# Mutating a nanobody against an archaeal RelE/ParE family toxin

The target is an archaeal RelE/ParE family toxin from a type II toxin-antitoxin system, possibly one domain of it: MYSLYIKPNIDKKLSKLYKKDKKRYEQIMKKIEEILKNPYHFKPLRAPMQNLREVHIGHFVLIYSINENKRTVTLEDYDHHDKIFVKR

The starting binder is a nanobody (VHH): EVQLVESGGGLVQPGGSLTLSCAASGSDSTIQNMAWYRQAPGKKRELVAGIWPSGITQYMDSVKGRFTISRDNAKNSVYLQMNSLRAEDTAVYYCAARTESDPDTEYWGQGTLVTVSS

Co-folded model of the target and the binder:
Amino acid sequence: MYSLYIKPNIDKKLSKLYKKDKKRYEQIMKKIEEILKNPYHFKPLRAPMQNLREVHIGHFVLIYSINENKRTVTLEDYDHHDKIFVKR
Amino acid sequence: EVQLVESGGGLVQPGGSLTLSCAASGSDSTIQNMAWYRQAPGKKRELVAGIWPSGITQYMDSVKGRFTISRDNAKNSVYLQMNSLRAEDTAVYYCAARTESDPDTEYWGQGTLVTVSS
């Protein structure tokens, strides 16, 4: 079982969703469970970002990374697909 | 330096309940995630449950529906309510935490023993 680490800014986004859009929050929680069961299931991003992986949740994208030595999944970013790849 | 102190372990019969508690002290930085791990004799330490300031939780499959993790952010404390305990839950339970200022360092408590036996 992998450990989960959520960057503080992403944790704040998820806290706001819990209060304002609980259905979306629950969808994200289900995807996090899928990731932790098989972190390599979802496709990596194209080079040079192939250490990151993406999961689509409607029009939003959850970006995560895997540290196999520490068996840790890190939630790196969550944003609308129009915005998430622009800032990268 | 963050210090973690677990309590609430003990001997309980199968089907019983226990509540584990862990308090974090000595941190100048906000506590980010807190978690419970366990280690049975001859086995690897495994993540039991984790919780974030947002209220996001993570559970290992074998404890879902039986264990509930919760936290009190004002007290920097985390709790594990364990119901419907089984012999396979026998282990030393460890509290762990990370801080926002140093997310690569995971701090550990000394552990509290839970024994489930008839």

The site spans the target's N-terminal residues and strand (Met1 to Ile6) and helical surfaces that include Asp11, Leu14, Ser15, Tyr25, Met29, Ile32 and Glu33. Numbering is sequential along each chain and follows no antibody scheme.

All structures and outcomes here are computed, with a predicted interface score standing in for an experiment. Each design is made from, and compared with, the best design so far.

## Design 1: p.Trp52Tyr and p.Gln58Glu

How does CDR2 fare with a smaller aromatic ring and an added negative charge?

Result: The design scores far below the start. Originally, Trp52 lies against target Leu4, Tyr5 and Ile6, and Gln58 hydrogen-bonds to the backbone of target Tyr2. The variant cannot be placed reliably, so its contacts offer no explanation.

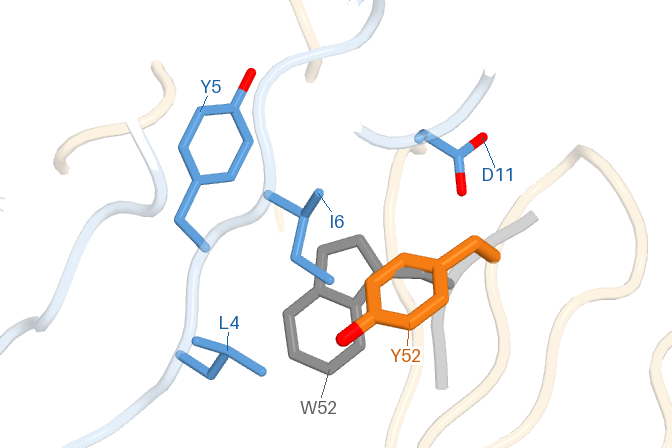
The p.Trp52Tyr mutation beside target Leu4, Tyr5 and Ile6, with the old side chain gray, the new one orange and target residues blue. In every panel, a dashed line is a polar contact in that particular model; the text goes by what most predictions agree on, which may be fewer bonds.

## Design 2: p.Gln58Leu

What if the same CDR2 glutamine becomes a hydrophobic leucine?

Result: This is predicted to improve binding greatly. Position 58 trades its hydrogen bond to the target Tyr2 backbone for packing against target Met29, suggesting that this patch suits a nonpolar side chain. Binder Arg98 also gains a hydrogen bond to target Ser3. Leu58 is carried forward.

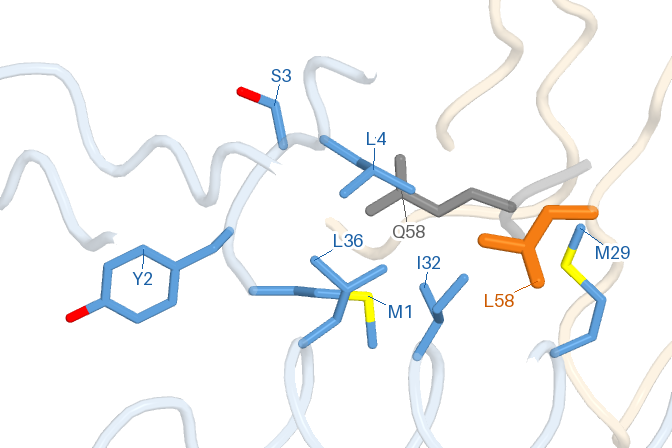
The p.Gln58Leu mutation with target Tyr2, Met29 and Ile32.

## Design 3: p.Gln32Arg and p.Thr57Ser

What comes of adding a positive charge to CDR1 while trimming a CDR2 threonine?

Result: The calculation strongly disfavors the pair. Arg32 forms a salt bridge with target Asp11 but lacks glutamine's hydrogen bond to the target Ile6 backbone. Backbone hydrogen bonds from binder positions 57 and 54, to target Tyr25 and Asp11 respectively, also disappear. These losses may outweigh the new charge pair.

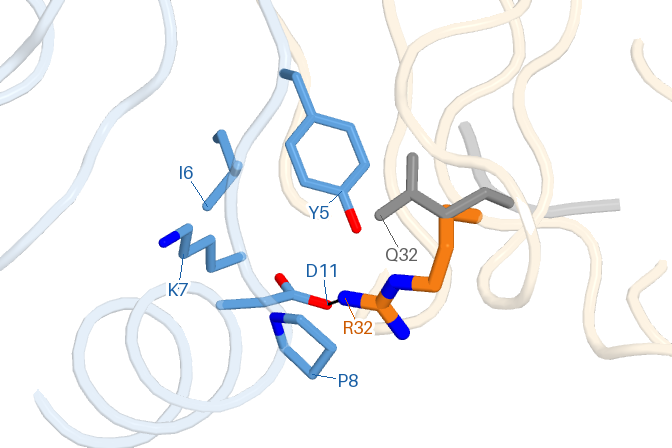
The p.Gln32Arg mutation near target Tyr5, Ile6, Pro8 and Asp11.

## Design 4: p.Ser54Glu and p.Ile56Met

How do two longer side chains fare in CDR2?

Result: They are far inferior by the score. Ser54 hydrogen-bonds to target Asp11 through both backbone and side chain, whereas Glu54 only grazes it, perhaps repelled by the like charge. Met56 keeps isoleucine's packing against target Leu14 and Tyr25 but loses Ser15.

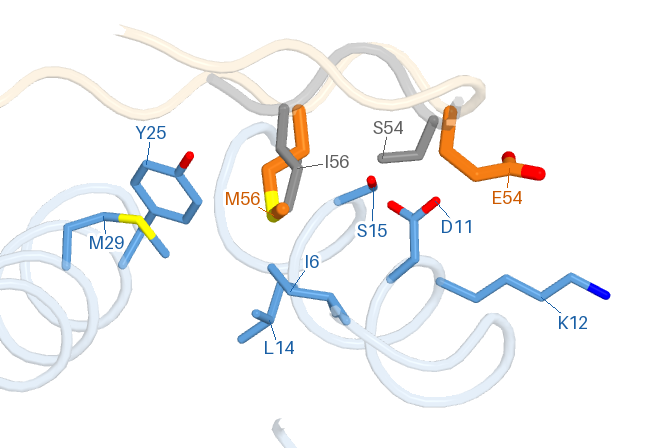
The p.Ser54Glu and p.Ile56Met mutations with target Asp11, Leu14, Ser15 and Tyr25.

## Design 5: p.Gln32His and p.Glu106Leu

What happens with histidine in CDR1 and leucine replacing a CDR3 glutamate?

Result: The design is superior by the score. Like glutamine, His32 rests against target Tyr5 and hydrogen-bonds to the Ile6 backbone. Leu106 gives up glutamate's hydrogen bond to target Ser3. The benefit may arise elsewhere, as binder Leu58 adds packing against target Ile32 and Glu33, and framework Asp61 gains a salt bridge with target Lys37. Neither mutation can be credited alone, and both are carried forward.

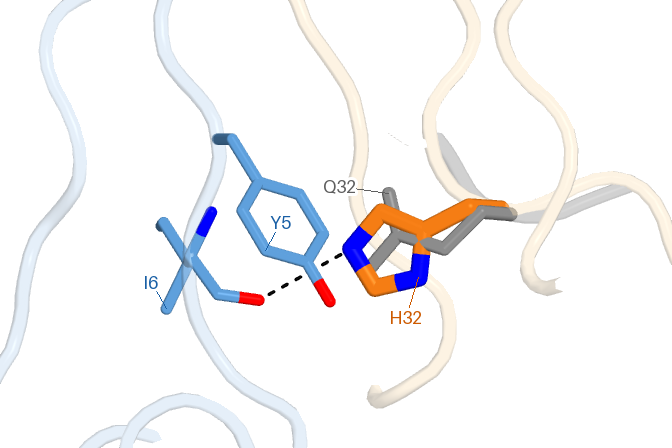
The p.Gln32His mutation beside target Tyr5 and Ile6.

## Design 6: p.His32Gln and p.Leu58Asn

What if CDR1 regains its glutamine while CDR2 takes a polar asparagine?

Result: This is predicted to impair binding severely. Gln32 still touches target Tyr5 but lacks the hydrogen bond to the Ile6 backbone. Asn58 finds no lasting partner where leucine covers target Met29, Ile32 and Glu33. Either loss could contribute.

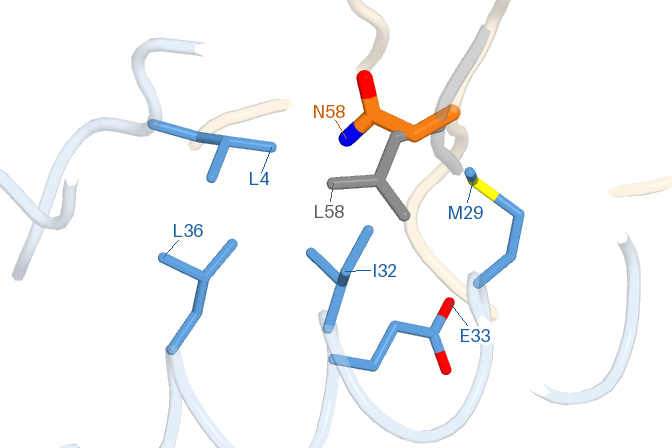
The p.Leu58Asn mutation with target Met29, Ile32 and Glu33.

## Design 7: p.Ser54Leu

What follows when this small CDR2 serine becomes leucine?

Result: The mutation is computed to be highly unfavorable. Leu54 keeps the backbone hydrogen bond to target Asp11 and adds packing against target Lys12, but has no hydroxyl for the side-chain bond. The extra packing apparently cannot replace it.

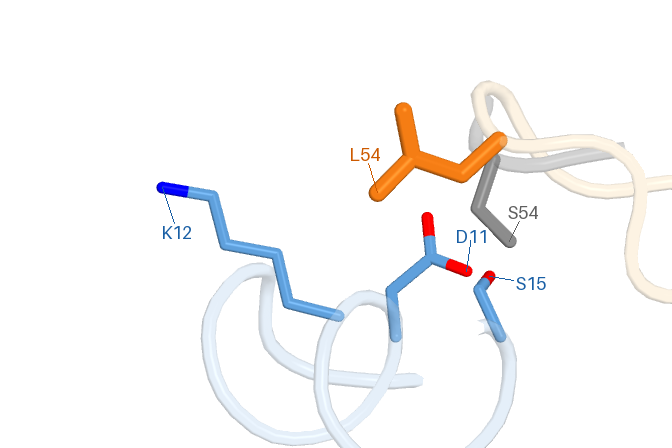
The p.Ser54Leu mutation near target Asp11, Lys12 and Ser15.

## Design 8: p.Arg98Ile

How does a branched hydrocarbon compare with arginine in CDR3?

Result: It scores below the best design so far. Arg98 hydrogen-bonds to target Ser3 and the Leu4 backbone and lies against Tyr5, while Ile98 hardly reaches that strand. Arginine's length and hydrogen-bond donors probably both matter.

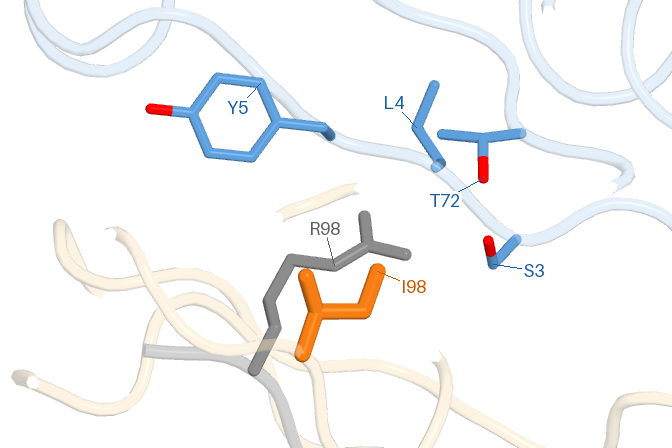
The p.Arg98Ile mutation beside target Ser3, Leu4 and Tyr5.

## Design 9: p.Leu58Asn and p.Leu106His

What if leucines in CDR2 and CDR3 both turn polar?

Result: The calculation disfavors this design. Asn58 loses leucine's packing on the target helix and merely brushes target Leu4, while position 106 goes from marginal contact to none that persists. The binder shifts, and its Asp61 loses the salt bridge with target Lys37.

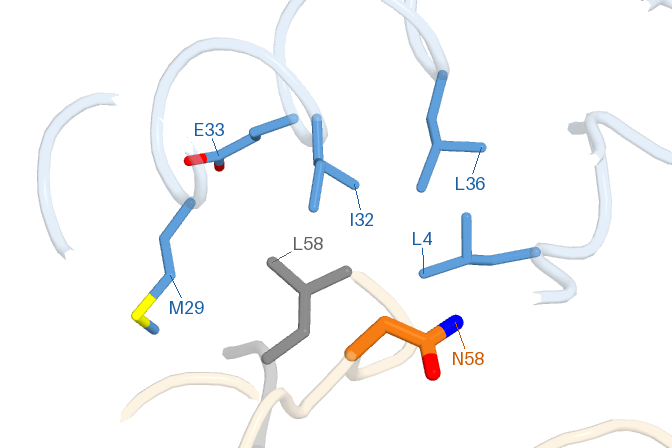
The p.Leu58Asn mutation near target Leu4, Met29 and Ile32.

## Design 10: p.Ile56Thr

What does a smaller, hydroxyl-bearing side chain do at this CDR2 position?

Result: The score is essentially unchanged. Isoleucine sits against target Leu14, Ser15 and Tyr25, whereas threonine keeps the Leu14 contact and hydrogen-bonds to target Asp11 and Ser15. These bonds may offset the lost packing and two lost framework salt bridges. Ile56 stays.

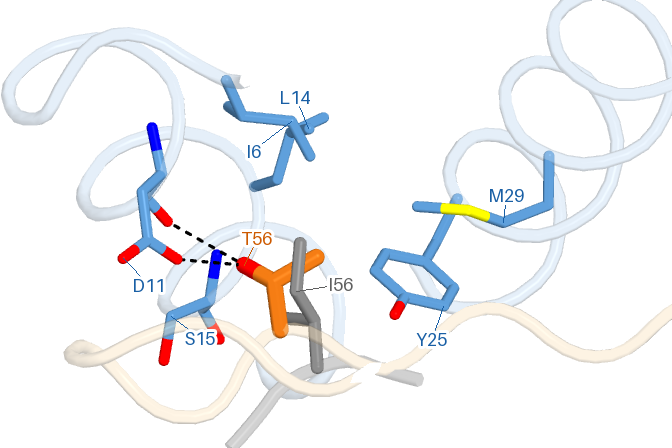
The p.Ile56Thr mutation with target Asp11, Leu14, Ser15 and Tyr25.

## Design 11: p.Ser54His

How does a polar ring compare with serine in CDR2?

Result: It is far inferior by the score. His54 makes backbone hydrogen bonds to target Asp11 and Ser15, but serine's side-chain bond to Asp11 is gone. Nearby, binder Ile56 loses target Tyr25, suggesting that the ring displaces the loop.

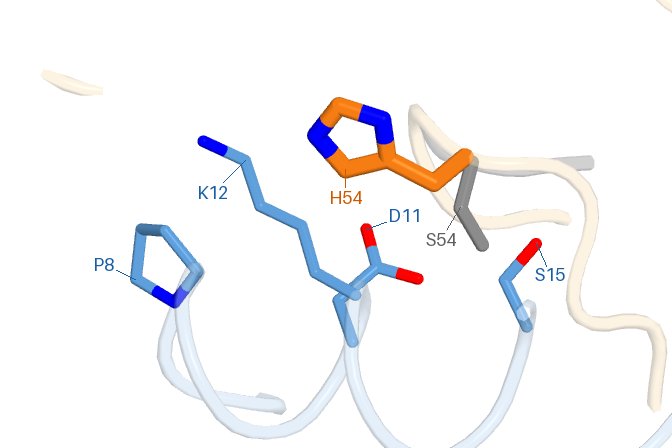
The p.Ser54His mutation beside target Asp11, Lys12 and Ser15.

## Design 12: p.Ser54Arg

What about a long, positively charged side chain in the same place?

Result: Arginine is predicted to impair binding greatly. It lies against target Asp11 without a salt bridge and loses both of serine's hydrogen bonds. Its charge also approaches target Lys12, which may add repulsion.

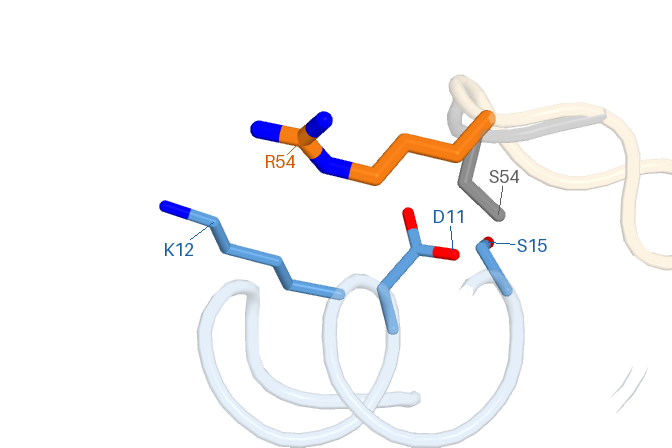
The p.Ser54Arg mutation with target Asp11, Lys12 and Ser15.

## Design 13: p.Pro53Thr

What happens when the CDR2 proline gives way to threonine?

Result: The change is computed to be unfavorable. Proline only skims target Asp11, while Thr53 gains a backbone hydrogen bond to it, so the local contacts do not explain the outcome. Proline's rigidity may help shape the loop.

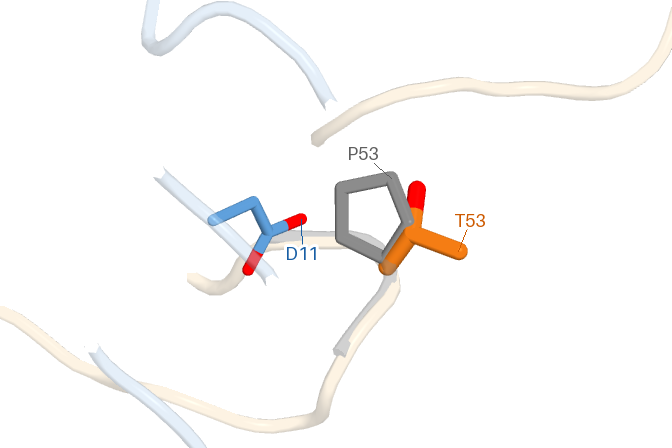
The p.Pro53Thr mutation beside target Asp11.

## Design 14: p.Trp52Tyr and p.Leu58Asn

How does CDR2 respond when two hydrophobic residues become more polar?

Result: The design is inferior by the score. The binder shifts, and Tyr52 hydrogen-bonds to the backbone of target Leu4 and Ile6, the residues tryptophan rests against. Asn58 meets target Leu4 in place of Met29, Ile32 and Glu33. The new bonds seem not to repay the lost packing.

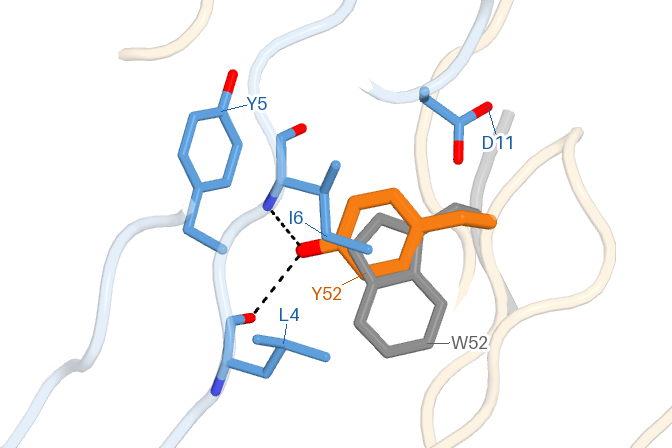
The p.Trp52Tyr mutation with target Leu4, Tyr5, Ile6 and Asp11.

## Design 15: p.His32Phe and p.Arg98Ile

What if CDR1 and CDR3 each take a nonpolar side chain?

Result: The pair scores far below the best design so far. Neither new side chain can make the hydrogen bonds that His32 and Arg98 offer the target strand. That is a plausible cause, but the variant's placement is too uncertain to confirm it.

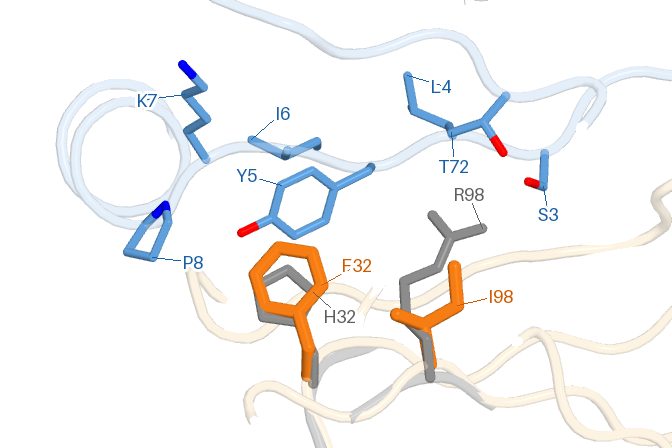
The p.His32Phe and p.Arg98Ile mutations, laid onto the earlier design's pose, near target Ser3, Leu4, Tyr5 and Ile6.

## Design 16: p.Leu58Asn and p.Arg98Ile

How do the CDR2 asparagine and the CDR3 isoleucine behave together?

Result: They are strongly disfavored by the calculation, and no dependable model of the complex emerges. Replacing Leu58 and Arg98 presumably weakens the hold on the target's helix and strand at once.

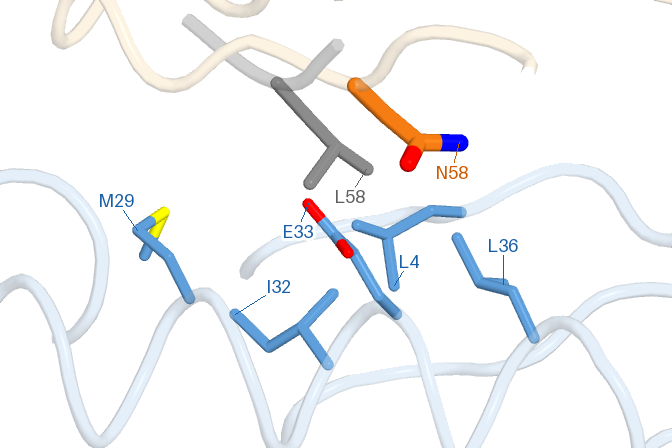
The p.Leu58Asn mutation beside target Met29, Ile32 and Leu36.

## Design 17: p.Leu58Phe

What does an aromatic ring do in place of the CDR2 leucine?

Result: It scores about level with the best design so far. Phe58 keeps the contacts with target Met29, Ile32 and Glu33 and adds Leu36, while framework salt bridges rearrange. The patch seems to accept a larger hydrophobic group without rewarding it. Leu58 stays.

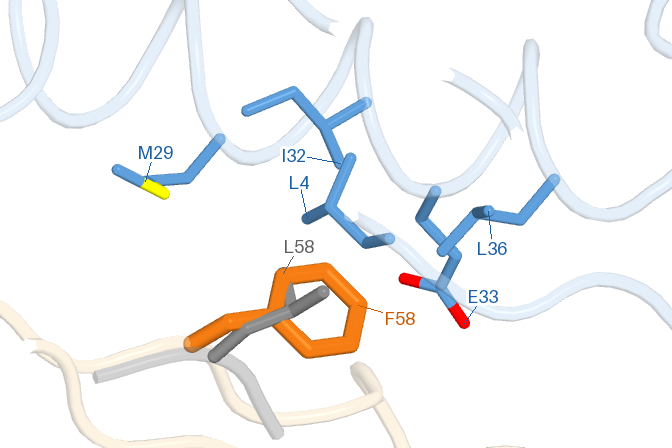
The p.Leu58Phe mutation with target Met29, Ile32, Glu33 and Leu36.

## Design 18: p.Ser54Tyr and p.Ile56Leu

What comes of pairing a bulky tyrosine with a differently branched hydrocarbon in CDR2?

Result: The combination is computed to be highly unfavorable. Tyr54 adds packing against target Pro8 and Lys12, and Leu56 reaches target Ile6 and Met29. Serine's side-chain hydrogen bond to target Asp11 is lost, however, which may outweigh these gains.

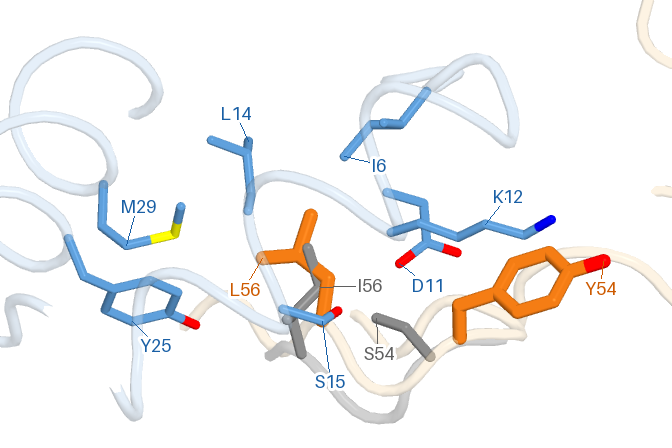
The p.Ser54Tyr and p.Ile56Leu mutations near target Asp11, Lys12, Leu14 and Met29.

## The best design overall

Design 5, carrying p.Gln32His, p.Gln58Leu and p.Glu106Leu, scores far above the start and has a confidently predicted interface.

Its sequence is: EVQLVESGGGLVQPGGSLTLSCAASGSDSTIHNMAWYRQAPGKKRELVAGIWPSGITLYMDSVKGRFTISRDNAKNSVYLQMNSLRAEDTAVYYCAARTESDPDTLYWGQGTLVTVSS

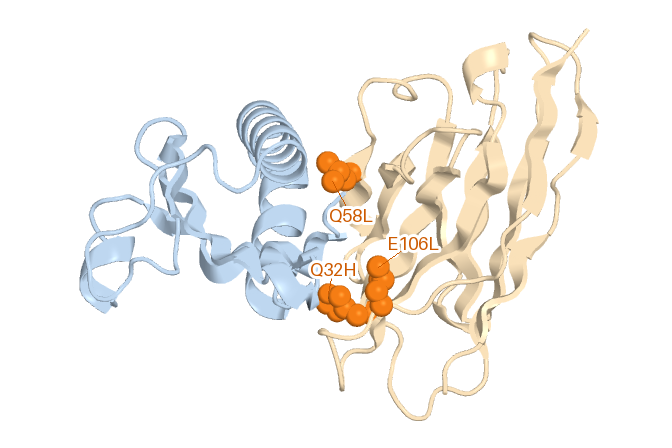
The whole final complex, with the target pale blue, the binder pale orange and the side chains that differ from the start as orange spheres.

## What does this target want from a binder?

Along the target's N-terminal strand, the predictions favor hydrogen-bonding side chains combined with ring packing. Binder His32 and Arg98 bond to the strand's backbone, while binder Trp52 and Pro103 lie against the strand.

Beside target Asp11, they favor a small hydroxyl-bearing residue, binder Ser54, preceded by Pro53. Every design with a larger residue at 54 loses the side-chain hydrogen bond and scores far lower. Binder position 56 is more tolerant, accepting isoleucine or threonine.

Against target Met29 and Ile32, they favor a hydrophobic residue at binder position 58, either leucine or phenylalanine. Framework Asp61 and Lys64 add salt bridges nearby, though these can change with little effect on the score.

The predictions argue against bulk at binder position 54, isoleucine at 98 and probably asparagine at 58, which appears only alongside other mutations. Extra contacts alone do not make a design score higher.